The target is a bacterial MucR family transcriptional regulator: MDNQRDLVRMAAEIAAAYVSANPVQAQELPALIRTVHSALLEVSGVTAVAAESVLEPAVSIKKSVTADYIICLEDGKKFKSLKRHLRTRYAMTPEEYRTKWSLPHDYPMVAPNYAKERSNLAKRMGLGQTRKGG

The starting design is a 70-residue minibinder: QSLYERLKRLFYRLMRIYFRMDNRREARRLFKIMRRIYRRMKREAGPGVDDQVENDFYDLAELISALENQ

The two are predicted to dock like this:
Amino acid sequence: MDNQRDLVRMAAEIAAAYVSANPVQAQELPALIRTVHSALLEVSGVTAVAAESVLEPAVSIKKSVTADYIICLEDGKKFKSLKRHLRTRYAMTPEEYRTKWSLPHDYPMVAPNYAKERSNLAKRMGLGQTRKGG
Amino acid sequence: QSLYERLKRLFYRLMRIYFRMDNRREARRLFKIMRRIYRRMKREAGPGVDDQVENDFYDLAELISALENQ
Repeated sequence: MDNQRDLVRMAAEIAAAYVSANPVQAQELPALIRTVHSALLEVSGVTAVAAESVLEPAVSIKKSVTADYIICLEDGKKFKSLKRHLRTRYAMTPEEYRTKWSLPHDYPMVAPNYAKERSNLAKRMGLGQTRKGG
Repeated sequence: QSLYERLKRLFYRLMRIYFRMDNRREARRLFKIMRRIYRRMKREAGPGVDDQVENDFYDLAELISALENQ
């Protein structure tokens, strides 16, 4: 569960408990929730070791793709291909990864030069032939 | 240099040769050697084997499986 969503849920629960004992008008409730949430963030951010699930990429998204490797936004590690790493370490599909980081639909999962090497090898070994069709 | 680091350098040297191969039989023979090296690296490092090495090995294994299924 996202830490941000947990803190929002806790803020709502605290606000509900407060309102049970202290009359608050409906239009004041959003401000109360924001106040409680801010206090929870302050306490959690100061005392909690990496407890907040803030979306800060390990590197700039623009710098994450190079010709020879892609830098994983989750951990800053370099890979020729991301898909397996995301699945094994983060239980995450490429689509979930793109959604999480607001990446374009066509954001690559394979570094461009590695993709070329794989394609060239497949052609030499007959993988790209129309073997099934012909 | 540790045994692990020597094996890692050998693994990637063989991987570069693998991607230049033009004979399926020889490429498969080379892959079997690379697989032995990877398994030895895993014994040397245990859970500490580099994520990059593990990822590259299994990506290569997937590619070779696709070649064999064609």

The target site combines basic residues, including Lys77, Lys80, Arg84, Arg89, Arg118 and Arg124, with the aromatic rings of Phe79 and Tyr114 and a nonpolar stretch around Leu121 and Met125. All three binder helices reach it. Every structure and binding effect described here is a computed prediction, not a measurement. Each step edits the incumbent, the best design so far.

## Step 1: N55S

Binder Asn55, in helix 3, rests against target Phe79 and hydrogen-bonds to the backbone of Ser81 and His85. What does N55S do to binding?

It weakens predicted binding and is dropped. Serine keeps the Phe79 contact and the Ser81 bond but loses His85, probably because it is too short to span both backbone sites. The salt bridge from binder Glu54 to target Arg89 also disappears.

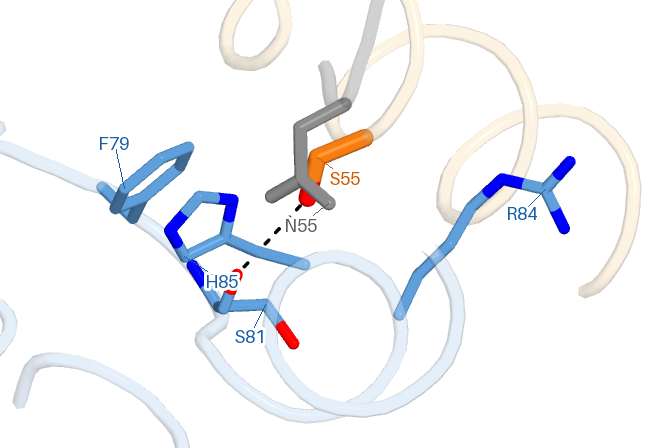
N55S, with the old side chain gray, the new one orange, and target Phe79, Ser81, Arg84 and His85 blue. These views use one predicted model apiece and draw its polar contacts as dashes; the text goes by what most predictions agree on, which may be fewer bonds.

## Step 2: R20Y and D59R

Binder Arg20, in helix 1, grazes target Arg124. Binder Asp59, in helix 3, hydrogen-bonds to target Tyr114 and forms a salt bridge with Arg118. Is the effect of R20Y plus D59R on affinity positive, negative, or null?

Strongly negative, by prediction, so the incumbent stays. No reliable bound arrangement emerges. Placing a positive charge beside target Arg118 is a plausible cause, though the two edits cannot be separated.

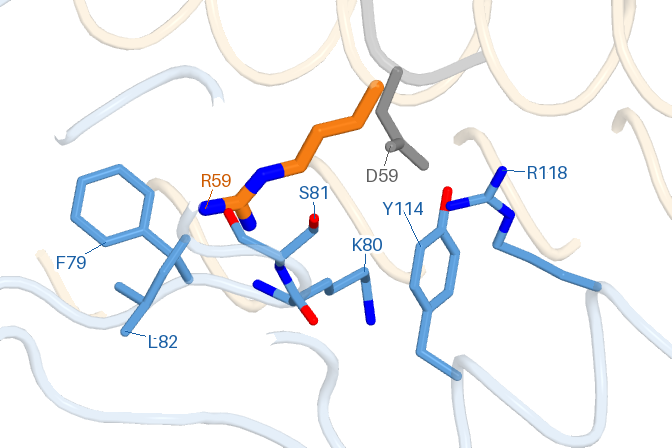
D59R overlaid on the earlier pose, near target Lys80, Ser81, Tyr114 and Arg118.

## Step 3: Y58Q

Binder Tyr58, in helix 3, lies against target Arg84. How would Y58Q change the binder's engagement with the target?

It greatly weakens modelled engagement and is discarded. The binder can no longer be placed with confidence. An aromatic ring offers arginine a broad, electron-rich face, which glutamine probably cannot replace.

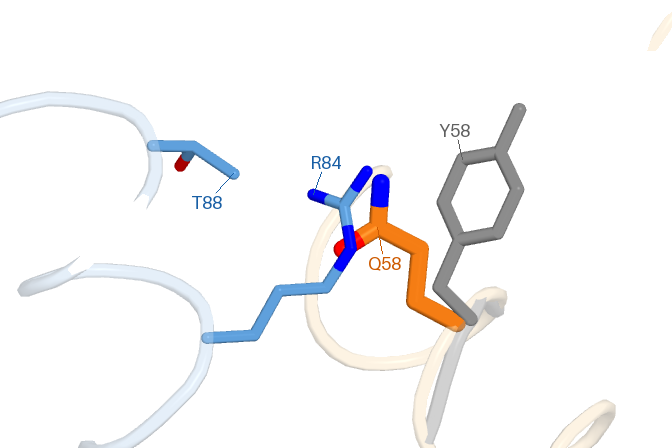
Y58Q overlaid on the earlier pose, with target Arg84 and Thr88.

## Step 4: R20D and D56T

Binder Arg20 only brushes target Arg124, and binder Asp56, in helix 3, has similarly faint contact with target Lys80. Do R20D and D56T disrupt association with the target?

Yes, predicted association is severely disrupted, and neither edit is kept. There is no dependable complex to inspect, and such faint contacts explain little. Threonine removes a charge near target Lys80 and suits helices poorly, but R20D could also be responsible.

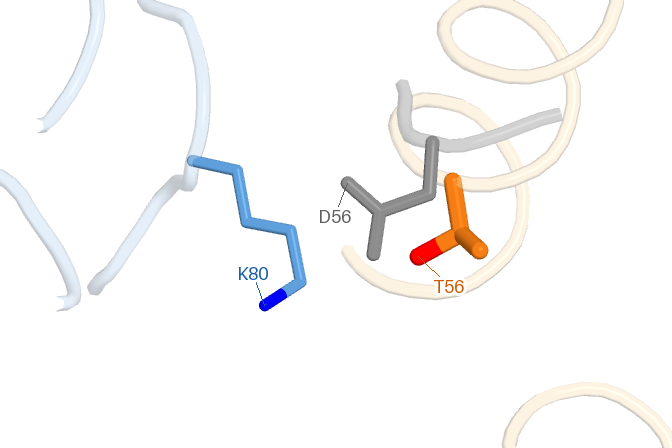
D56T overlaid on the earlier pose, beside target Lys80.

## Step 5: R24F and D56P

Binder Arg24, in helix 2, leans on target Met125 and hydrogen-bonds to its backbone, while binder Asp56 skims target Lys80. What do R24F and D56P do to binding?

They weaken computed binding sharply and are dropped. The binding geometry becomes uncertain. Proline may distort helix 3, and phenylalanine cannot make arginine's hydrogen bond, but neither edit is tested alone.

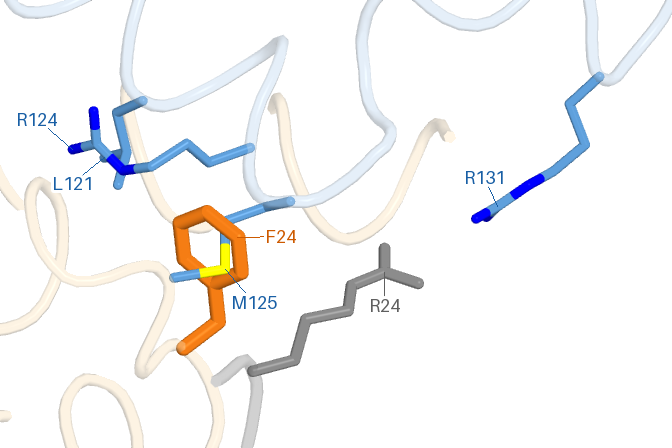
R24F overlaid on the earlier pose, with target Leu121, Arg124, Met125 and Arg131.

## Step 6: Y18I and Q52E

Binder Tyr18, in helix 1, sits against target Leu121. Binder Gln52, in helix 3, lightly touches target Lys78 and Phe79. Is the effect of Y18I plus Q52E on affinity positive, negative, or null?

Positive, in the prediction, and both edits enter the incumbent. Ile18 hardly reaches Leu121, while Glu52 settles against Phe79. Elsewhere, binder Asp22 meets target Arg124, binder Asp51 meets target His85, and binder Asp56 forms a salt bridge with target Lys80. Extra negative charge may suit this basic surface, but the credit belongs to the pair.

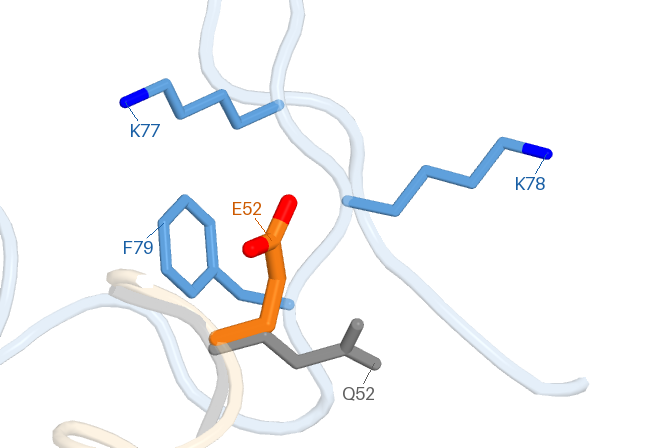
Q52E with target Lys77, Lys78 and Phe79.

## Step 7: A66M

Binder Ala66, late in helix 3, contacts target Leu127. How would A66M change engagement with the target?

It leaves predicted engagement about the same, so alanine stays. Despite its size, methionine only grazes Leu127, suggesting that the added bulk finds no pocket to fill.

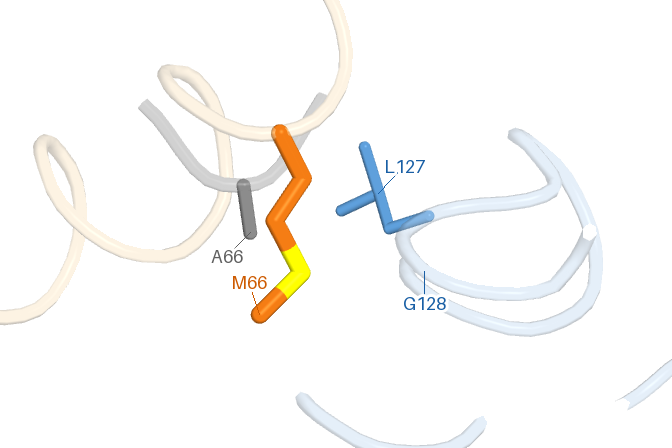
A66M with target Leu127 and Gly128.

## Step 8: R24L

In the incumbent, binder Arg24 still lies against target Met125, though without its earlier hydrogen bond. Does R24L disrupt association with the target?

No, modelled association is promoted, and R24L is carried forward. Leucine keeps the Met125 contact. Binder Leu63 now meets target Arg118, and binder Leu67 gains target Leu121 and Ala122, while binder Asp51 loses target His85. A nonpolar side chain probably suits methionine better, and shedding a positive charge may help the binder settle against a basic target.

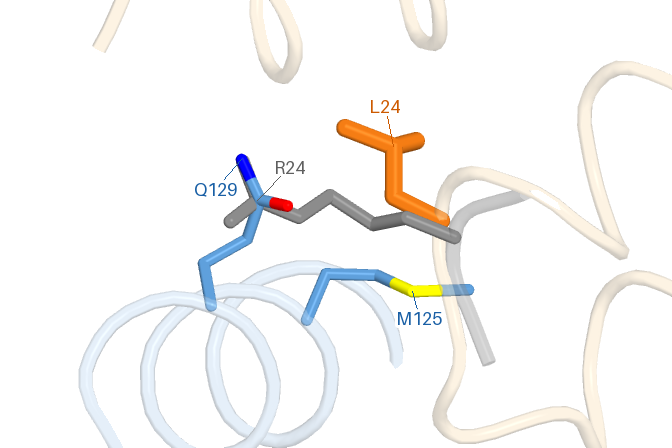
R24L with target Met125 and Gln129.

## Step 9: D59W

Binder Asp59 touches and hydrogen-bonds to target Tyr114, and pairs with the charge of Arg118. What does D59W do to binding?

It greatly weakens predicted binding and is rejected. Tryptophan presses against both target residues but makes neither polar interaction, and binder Phe19 loses contact with Arg118. Bulk appears to be a poor substitute for a well-placed carboxylate.

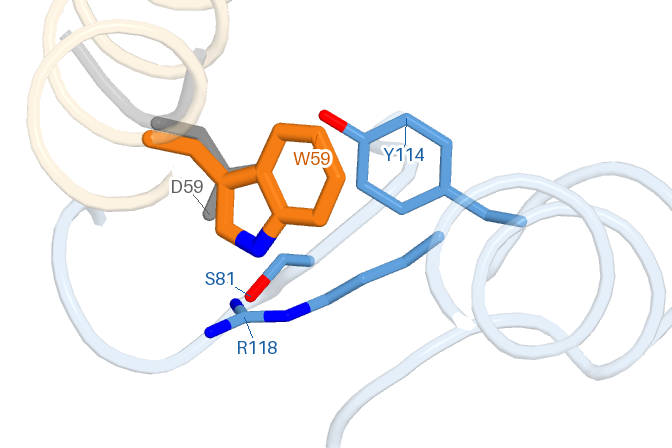
D59W with target Ser81, Tyr114 and Arg118.

## Step 10: Y58Q

Binder Tyr58 still rests on target Arg84, now in a design carrying Y18I, R24L and Q52E. Is the effect of Y58Q on affinity positive, negative, or null here?

Negative, as computed, though less severely than in step 3, and tyrosine stays. Glutamine does reach Arg84, but the bridge from binder Glu54 to target Arg89 is lost. The improved interface may cushion the loss of the ring without making up for it.

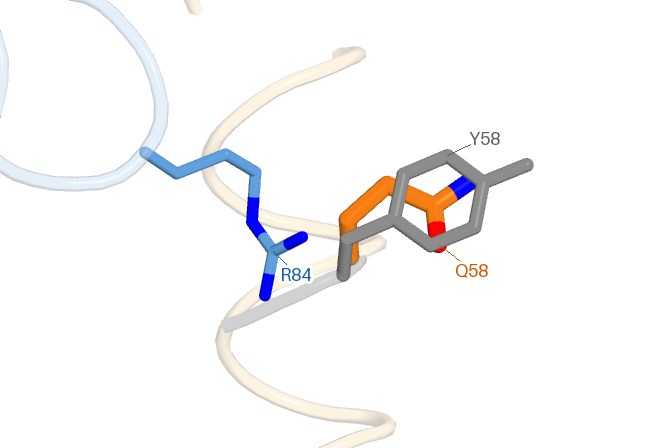
Y58Q beside target Arg84.

## Step 11: R39E

Binder Arg39, in helix 2, makes no lasting contact with the target. How would R39E change engagement?

It leaves expected engagement essentially unchanged and is not adopted. Glutamate finds no steady partner either. Added negative charge seems to offer little away from the interface, even against a basic site.

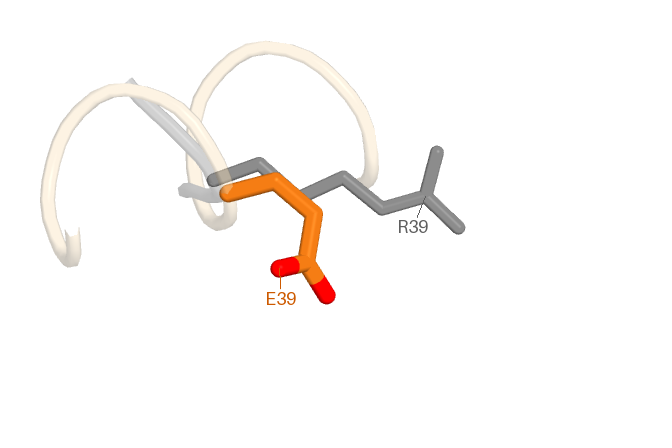
R39E, with no target residue near enough to be drawn.

## Step 12: M15E

Binder Met15, in helix 1, lies against target Tyr114. Does M15E disrupt association with the target?

No, predicted association is about the same, and the incumbent keeps methionine. Glutamate trades the Tyr114 contact for a salt bridge with target Lys80, while binder Glu54 loses its bridge to target Arg89. The gain and losses may roughly cancel.

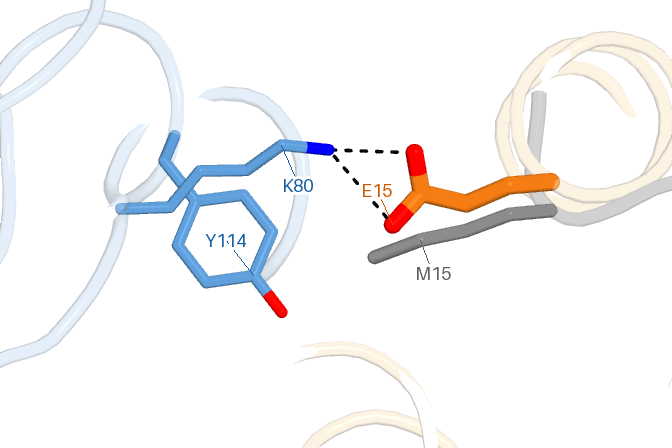
M15E with target Lys80 and Tyr114.

## Step 13: M21G and N55S

Binder Met21, in the loop after helix 1, hydrogen-bonds through its backbone to target Arg124. Binder Asn55 contacts target Phe79 and bonds to the backbone of Ser81 and His85. What do M21G and N55S do to binding?

They weaken modelled binding drastically, and both are dropped. No trustworthy placement of the binder results. N55S is already unfavorable in step 1, but this pairing cannot show how much each edit costs.

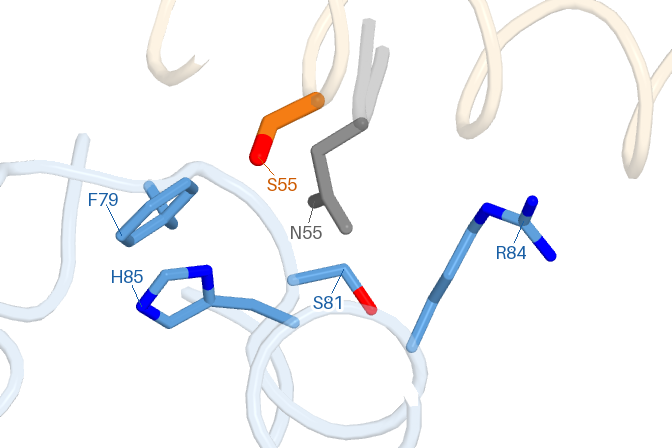
N55S overlaid on the earlier pose, with target Phe79, Ser81, Arg84 and His85.

## Step 14: M21G

This time only binder Met21 changes, the residue whose backbone bonds to target Arg124. Is the effect of M21G on affinity positive, negative, or null?

Strongly negative, by prediction, so methionine remains. The binder has no well-defined position, and this edit alone could account for step 13. Glycine retains the backbone atoms needed for the bond, so the contact does not explain the loss. It may instead loosen the loop or remove packing within the binder.

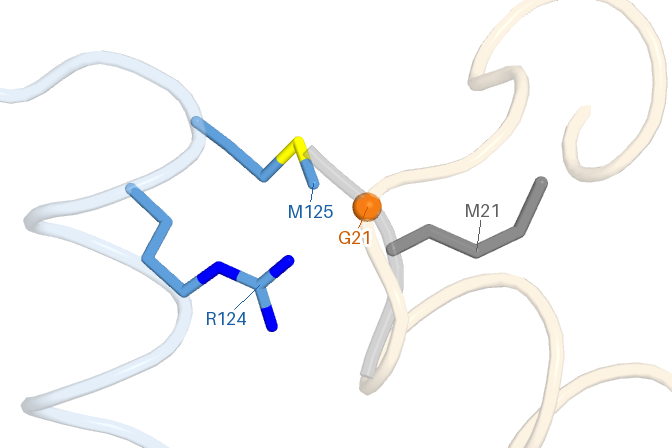
M21G with target Arg124 and Met125.

## Step 15: Y12R

Binder Tyr12, in helix 1, scarcely reaches target Lys80. How would Y12R change engagement with the target?

It greatly weakens computed engagement and is discarded. Arginine finds no stable target contact, and the binder shifts, separating its Met15 from target Tyr114 and its Glu54 from target Arg89. Tyrosine may support the binder's own fold, or the new positive charge may be unwelcome near Lys80.

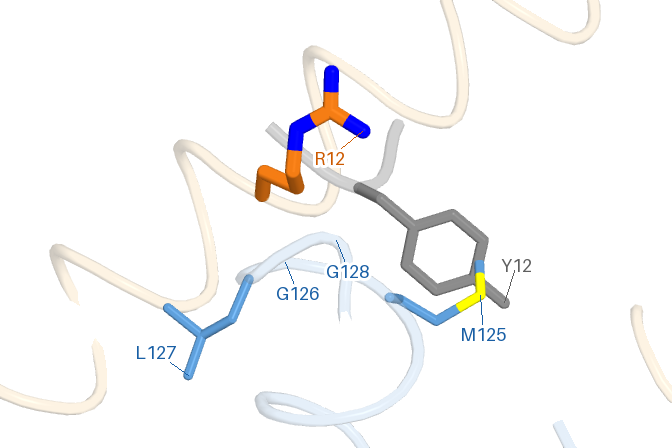
Y12R with the old binder overlaid on the new pose, showing target Met125, Gly126, Leu127 and Gly128.

## Step 16: D59P

Binder Asp59 links helix 3 to target Tyr114 and Arg118 through its hydrogen bond and salt bridge. Does D59P disrupt association with the target?

Yes, predicted association is severely disrupted, and aspartate stays. No convincing complex emerges. Proline may kink the helix, but arginine and tryptophan also fare badly here, which points to the missing carboxylate as a shared cause.

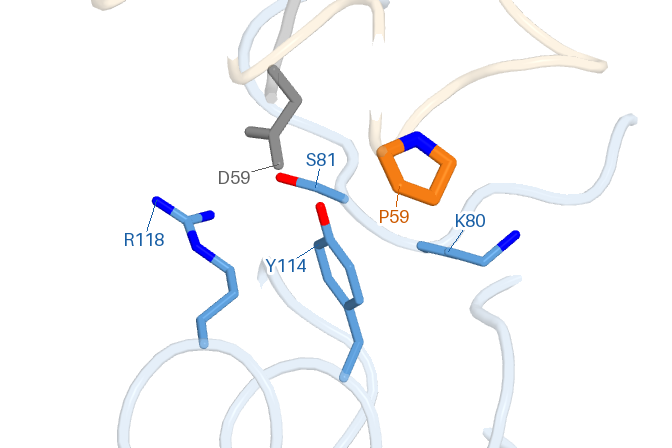
D59P overlaid on the earlier pose, with target Lys80, Ser81, Tyr114 and Arg118.

## What the target wants

The best design carries Y18I, R24L and Q52E and is predicted to bind far better than the start, with a confidently modelled interface: QSLYERLKRLFYRLMRIIFRMDNLREARRLFKIMRRIYRRMKREAGPGVDDEVENDFYDLAELISALENQ

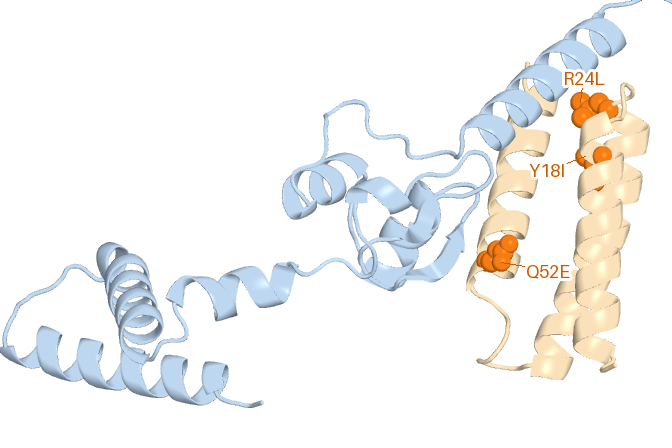
The final complex, with the target pale blue, the binder pale orange and the side chains changed from the start as orange spheres.

The predictions favor an acidic face on binder helix 3, aligned with the target's basic residues. In the final model, binder Asp51 pairs with target Lys77 and Arg89, Glu54 with target Arg89, Glu52 and Asp56 with target Lys80, and Asp59 with target Arg118. Asp59, which also bonds to target Tyr114, tolerates none of the replacements tried. On the same helix, asparagine is preferred to serine at 55, where it reaches the target backbone, and tyrosine to glutamine at 58, against target Arg84.

They also favor nonpolar cover from target Tyr114 to Met125, supplied by binder Met15, Phe19, Leu24, Leu63 and Leu67. Leucine outperforms arginine at 24, and position 15 accepts glutamate; the other three are supported by modelled contacts alone.

The changes to avoid in the binder are losing the carboxylate at 59, glycine at 21, arginine at 12 and, probably, proline within helix 3. Extra bulk at 66 and a charge reversal at 39 bring no predicted gain.